A phenylalanine of segregation and condensation protein B, from a bacterium of the Terrabacteria group, lies against two helices of the starting minibinder at once. It belongs to a largely helical site where nonpolar side chains are bordered by charged ones. Nothing here was assayed: all structures and effects on binding are a model's predictions.

Target sequence: MKKAVLEGLLFVVGEEGLTFDQIEDVLEIDEEESKNLLYELKHDYEDENRGLRIDFLGNRFKLTTKYEHREYYQKLLENPETNTLSQAALETLAIIAYNEPITRVQIDAMRGVCSTQIIRKLVAKGFIKEVGRSDLPGRPILYETTSEFLDYFGLSTIKDLPDMNSFIEESEKEENEESDLYTSKYKEEVSE

Starting binder, three helices and 63 residues: MEETKEEKKKRRIIRLEAVGLIIALFKKKLGDDFTEEDRKELVRMARDEDVSLSKLLIKAFFI

Structure prediction before any mutation:
């Protein structure tokens, strides 16, 4: 059902939203059908037992929260512990910071799992931004950290991040010194 | 639960990168009170996968 696909598309794009043209192009429908689908979906969210709504702002349709619930969201955001990053989000943000500009496909390859929702949250928090498209097939979006990221971590520039090569060398040296005598018989890295 | 050498290496690199961000935040919060010994301890914690990096991040916030 194209309405269900549209809902999924609005969820995936997050704060960026979708224009009429994008909806029409992706779903291969005309303007009238697009309007009907959006109206139906918007009506579905008008149920007071639903927490989301569809907003039209900046010539884009997007999923957002109901205004009348804002006091609950404000309570959540006032608690620093609930406003902190999960380990998965911290790891994803670190990958981006040390490897920018980088695509979601490259991030997924490093993490071994899908990063779409985490990236959406990091964009929403203002830690990362789109900076263009890669030359790889499909021309995937490239991400970089933002000035808000720098402020959050107290950095003047991205180059002020601790040198990763130094950390890797320290970690490997400590491991080798402890394990060389114990695990030397297991040094068959080359063979099979 | 068997993990390949390559998967373990990738996970270790990711943990070290995350510790890099944690170090930056501790330096921001503590300034001159953040010592080289503190930095070495954080790098060492990257090796211990039982250490929760998100809890370390929270700790840095409340300093």
């Amino acid at each position: 059902m194209k309405k269900a696909v549209l809902e999924g598309l609005l969820f995936v794009v997050g704060e960026e939203g979708l224009t009429f043209d994008q909806i029409e192009d992706v779903l291969e429908i005309d303007e009238e059908e697009s309007k009907n689908l959006l109206y139906e979906l918007k009506h579905d969210y008008e149920d007071e037992n639903r927490g989301l709504r569809i907003d039209f702002l900046g010539n884009r349709f997007k999923l957002t929260t109901k205004y009348e619930h804002r006091e609950y969201y404000q309570k959540l955001l006032e608690n620093p512990e609930t406003n902190t990053l999960s380990q998965a989000a911290l790891e994803t943000l670190a990958i981006i910071a040390y490897n920018e500009p980088i695509t979601r496909v490259q991030i997924d390859a490093m993490r071994g799992v899908c990063s779409t929702q985490i990236i959406r949250k990091l964009v929403a928090k203002g830690f990362i931004k789109e900076v263009g498209r890669s030359d790889l097939p499909g021309r995937p979006i490239l991400y970089e950290t933002t000035s808000e990221f720098l402020d959050y971590f107290g950095l003047s520039t991205i180059k002020d991040l601790p040198d990763m090569n130094s950390f890797i060398e320290e970690s490997e040296k400590e491991e080798n010194e402890e394990s060389d005598l114990y695990t030397s018989k297991y040094k068959e890295e080359v063979s099979e | 639960m068997e993990e390949t050498k390559e998967e373990k290496k990738k996970r270790r690199i990711i943990r070290l990168e995350a510790v890099g961000l944690i170090i930056a935040l501790f330096k921001k919060k503590l300034g001159d009170d953040f010592t080289e010994e503190d930095r070495k301890e954080l790098v060492r914690m990257a090796r211990d996968e039982d250490v929760s990096l998100s809890k370390l991040l929270i700790k840095a916030f409340f300093i």

Every mutation is in the binder, and each candidate is made from, and compared with, the best design so far.

Q: How does the starting design fare with L21→F + I23→L + L57→V?

A: It becomes far less likely to bind, by the model. In helix 1, binder L21 sits among the target's L90, L93, A94, F149 and F153. Phenylalanine reaches further, to A97 and L161, but loses L90. The other mutations give up target P162 (position 23) and L85 (position 57). Staying nonpolar is apparently not enough, though the blame cannot be apportioned.

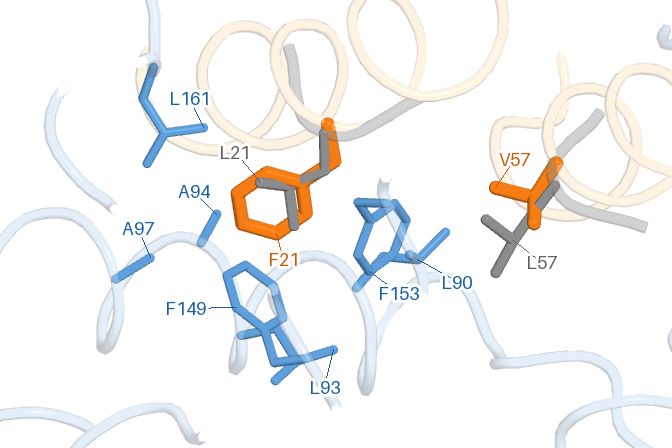
L21→F and L57→V near target L90, F149 and F153, with old side chains gray, new ones orange and target residues blue. Only one of the repeated predictions is pictured each time, with dashes for its possible hydrogen bonds; some don't hold up in repeat predictions, and the text doesn't count them.

Q: What about A18→E + I23→K, both in helix 1?

A: The model finds this candidate far less likely to bind, and the pose shifts. Binder E18 gains a hydrogen bond to target Q87 but brings a negative charge close to target E91. Binder K23 lies against the nonpolar P162 and F167 of the target. Charge repulsion and the cost of shielding lysine from water are both plausible causes.

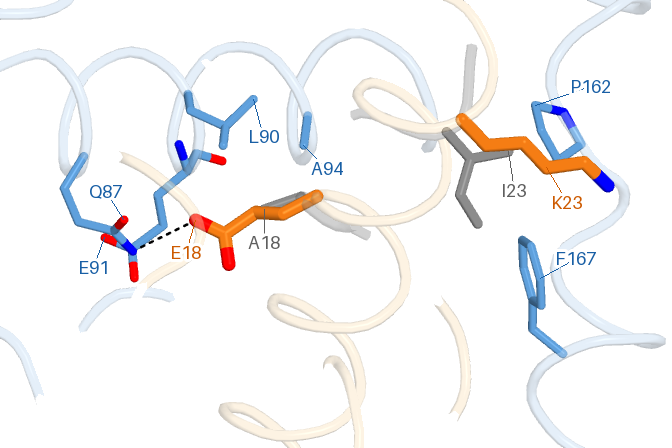
A18→E and I23→K with target Q87, E91, P162 and F167.

Q: What follows from K10→N + I14→A + F61→V?

A: Predicted binding is about as likely as before, so the start is retained. Binder I14 rests on target E91, I95 and M110, whereas alanine only grazes E91 and I95. Binder N10 settles against M110, and position 61 trades target Y152 for T84. Either the lost contacts matter little or the new ones compensate.

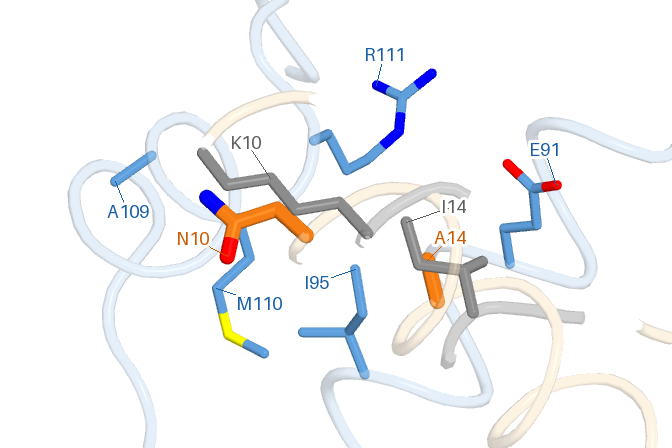
I14→A and K10→N near target E91, I95 and M110.

Q: And I14→K + S54→H?

A: This pair is less likely to bind, by the model. Lysine loses the snug fit of binder I14. In helix 3, histidine makes only glancing contact where serine nestled against target S86 and Q87, and binder L53 loses its backbone hydrogen bond to Q87. Since alanine was tolerated at 14, added charge there or bulk at 54 seems a likelier cause than the missing isoleucine.

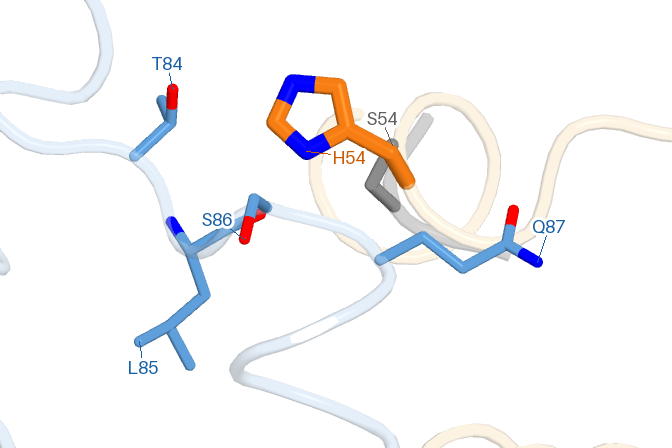
S54→H beside target T84, L85, S86 and Q87.

Q: What does E17→M do alone?

A: By the model, it makes the binder more likely to bind, and it is carried forward. In helix 1, glutamate hydrogen-bonds to target N99 while lying among A94, Y98 and M164. Methionine forfeits that bond, keeps those neighbours and adds I95 and M110. This largely nonpolar pocket probably suits a long, flexible, uncharged side chain.

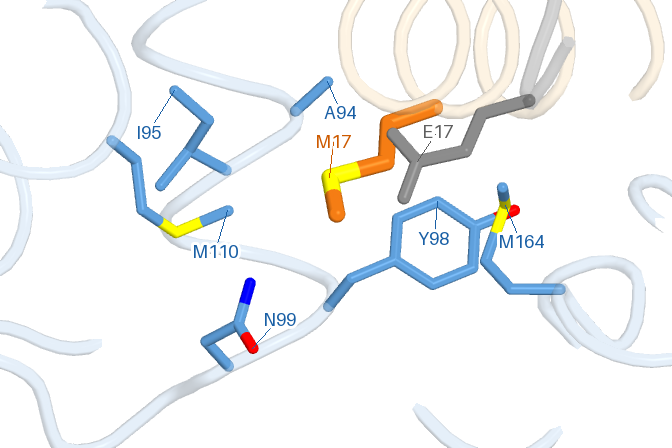
E17→M among target A94, I95, Y98, N99, M110 and M164.

Q: With M17 in place, how does L21→F + F26→S + F61→V fare?

A: The candidate is less likely to bind, the model says. Binder F21 keeps target L90 this time, but binder I22 loses it and K28 loses target F153. Binder S26 gains a hydrogen bond to target Y186, while V61 hardly reaches Y152. Both candidates with F21 do worse, which suggests crowding, although neither isolates it.

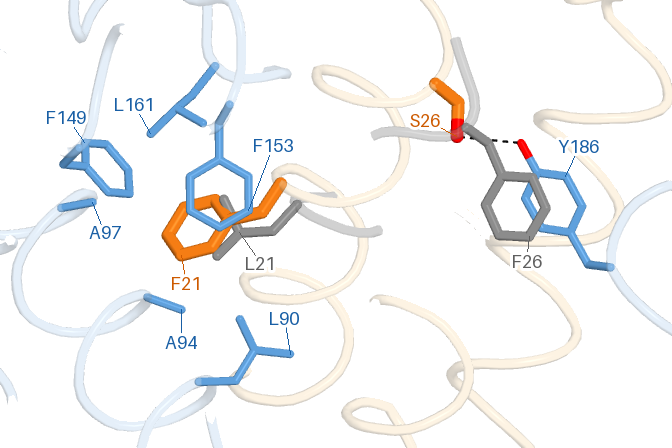
L21→F and F26→S with target L90, F149, F153 and Y186.

Q: What happens with L16→F + V19→I in helix 1?

A: Binding becomes more likely in the model, and both mutations stay. Binder F16 keeps leucine's contacts with target M164 and I168 and extends to F167 and S171. Binder I19 also reaches F167, where valine had no steady partner. Covering that aromatic ring more fully probably helps, as may a new salt bridge from binder R44 to target E174.

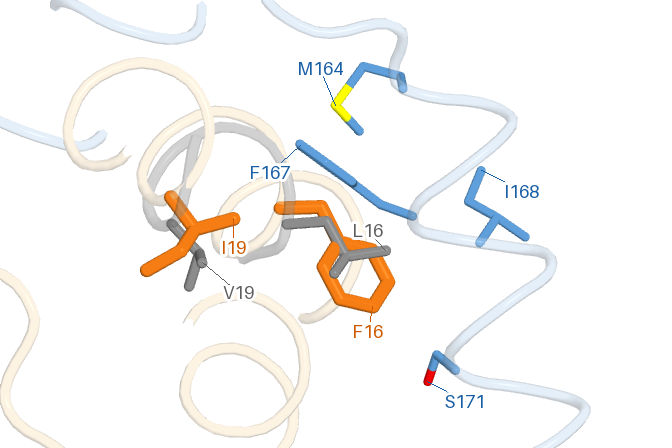
L16→F and V19→I with target M164, F167, I168 and S171.

Q: What is the effect of R12→L + I13→M + S52→D?

A: The result is more likely to bind, by the model, and becomes the best design so far. Binder I13 only brushes target M164, whereas methionine lies against M164 and I168. Binder L12 gives up arginine's salt bridge to target E175, and D52, in a loop, scarcely meets the target. The extra nonpolar contact at 13 is an appealing explanation, but the three mutations share the credit.

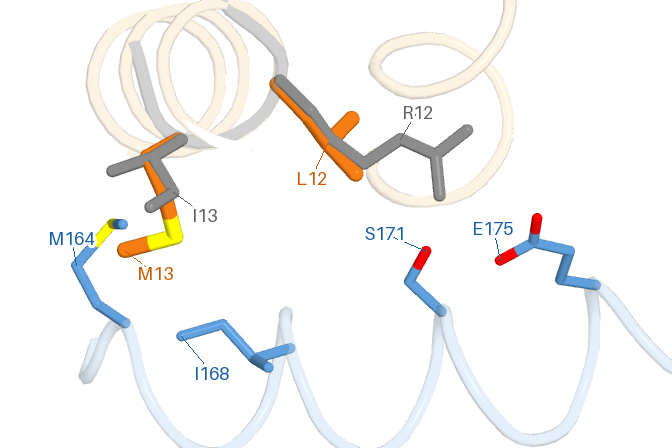
I13→M and R12→L near target M164, I168, S171 and E175.

Q: How does L25→M + R47→M + S54→G compare?

A: The predicted chance of binding hardly moves, and the mutations are dropped. Binder M25 meets target Y152 and F153 just as leucine does. In helix 2, M47 stays against target S171 and E174 without arginine's hydrogen bond to the S171 backbone. Binder G54 loosens the contact with target S86 and Q87, at no evident net cost.

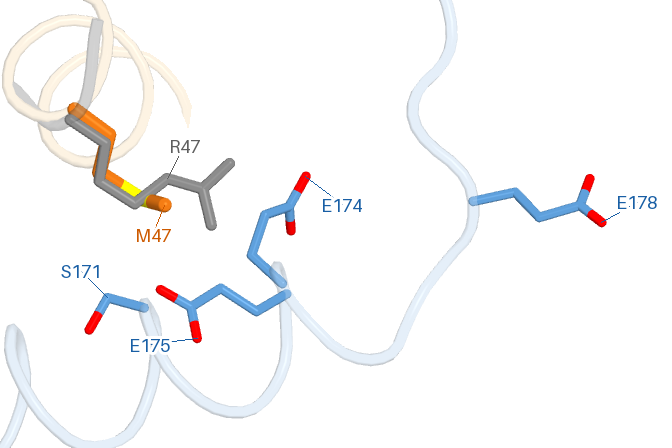
R47→M beside target S171, E174 and E175.

Q: Does F62→N, near the binder's C-terminus, make a difference?

A: The model rates it about equally likely to bind, so F62 remains. Neither side chain holds a steady target contact in this design, which probably explains why so large a chemical change matters so little.

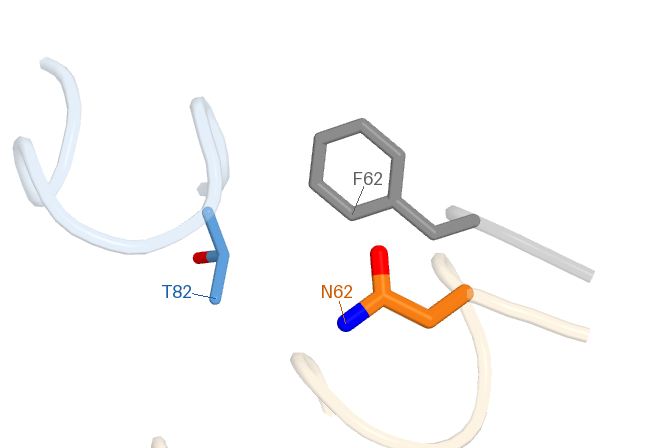
F62→N with target T82.

Q: What about R47→M + L56→V?

A: Binding is again about as likely, by the model, and nothing is adopted. Binder M47 keeps its place against target S171 and E174, while shortening binder L56 in helix 3 loses target V190. Neither that contact nor the hydrogen bond from R47 appears essential.

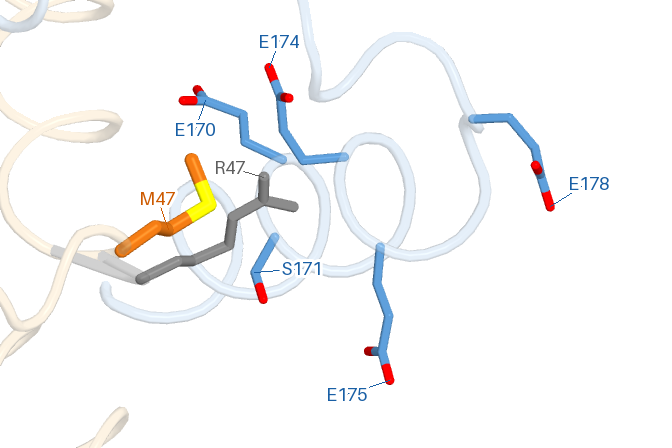
R47→M near target E170, S171 and E174.

Q: And E49→D, in a binder loop?

A: The predicted likelihood of binding is essentially unchanged, and E49 stays. The side chain shortens but keeps its charge, and neither version has a lasting partner on the target.

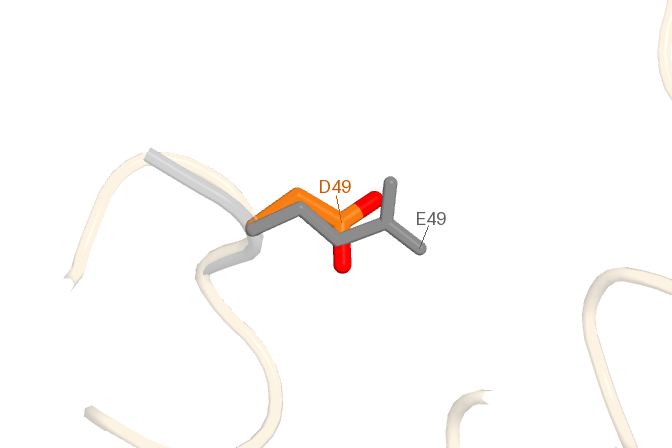
E49→D, with the old binder laid onto the new pose and no target residue near enough to draw.

Q: How does L25→M + S54→G fare with R47 left in place?

A: By the model it is roughly as likely to bind, so the best design so far stands. Binder M25 again preserves the contacts with target Y152 and F153, and G54 only skims the target around S86 and Q87. Glycine's tolerance fits the idea that position 54 needs smallness more than a hydroxyl group.

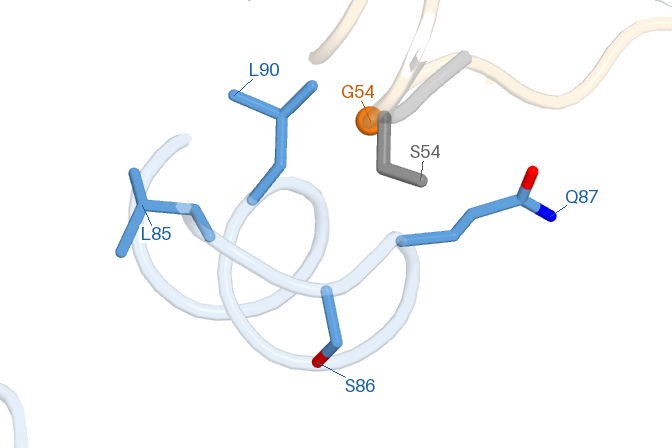
S54→G beside target L85, S86, Q87 and L90.

Q: What does M17→I do?

A: It leaves the binder less likely to bind, by the model, and is discarded. Isoleucine keeps target A94, I95 and Y98 but misses M110 and M164. Binder M13 and F16 also lose M164, and F16 loses F167. A shorter, branched side chain seems unable to span the pocket, however nonpolar it is.

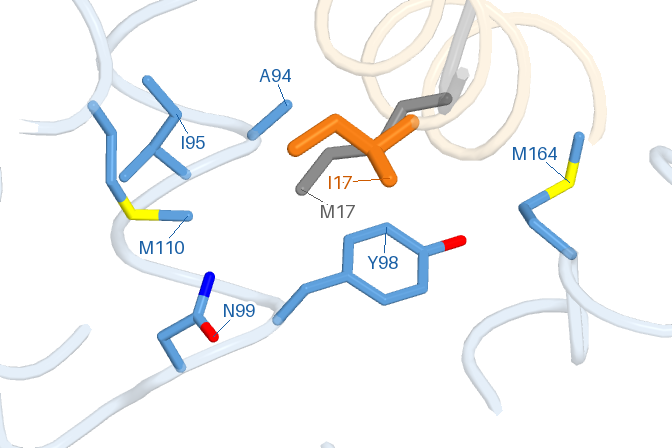
M17→I with target A94, I95, Y98, M110 and M164.

Q: What comes of M17→Q + L57→F?

A: The model judges the pair less likely to bind, and it is not kept. Binder Q17 loses target I95 and M110, the very contacts methionine gained over glutamate. Binder F57 adds target T84, Y152 and F153 to leucine's L85 and L90, yet the candidate still falls behind. A polar amide in the pocket is a plausible cause, though F57 may contribute.

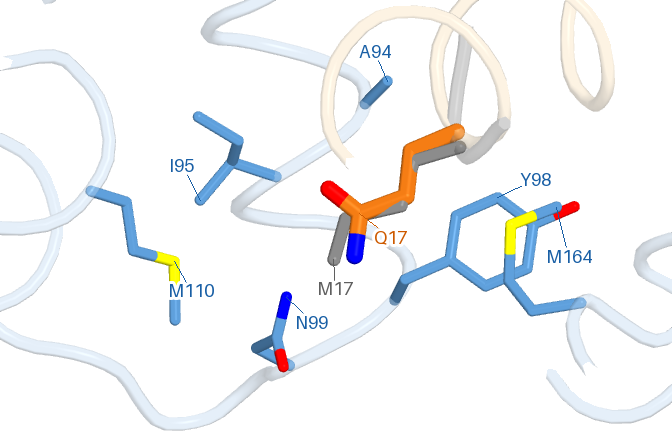
M17→Q with target A94, I95, Y98, M110 and M164.

The best design overall carries R12→L + I13→M + L16→F + E17→M + V19→I + S52→D. By the model, it is far more likely to bind than the start, and its interface is predicted with confidence.

Final binder: MEETKEEKKKRLMIRFMAIGLIIALFKKKLGDDFTEEDRKELVRMARDEDVDLSKLLIKAFFI

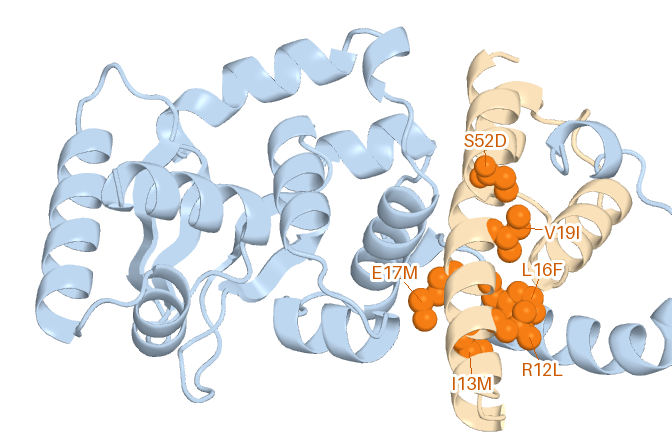
The final complex, target pale blue and binder pale orange, with side chains that differ from the start as orange spheres.

What the predictions favor for this target is a well-fitted nonpolar face on binder helix 1. The clearest preference is methionine at 17, spanning target A94, I95, Y98, M110 and M164. Methionine at 13, phenylalanine at 16 and isoleucine at 19, favored as parts of combinations, cover target M164, F167 and I168. The best design keeps a small A18 beside target E91, I23 against P162 and F167, and leucines at 21 and 57 around L90. At the polar margin, binder R39 and R44 form salt bridges with target E170 and E174, though neither was varied.

Binder positions 25, 47, 49, 56 and 62 tolerate the mutations tried. The predictions argue against a branched or polar residue at 17. With less certainty, since these were only tried in combination, they also disfavor charge at 14, 18 or 23, a ring at 21, and bulk at 54.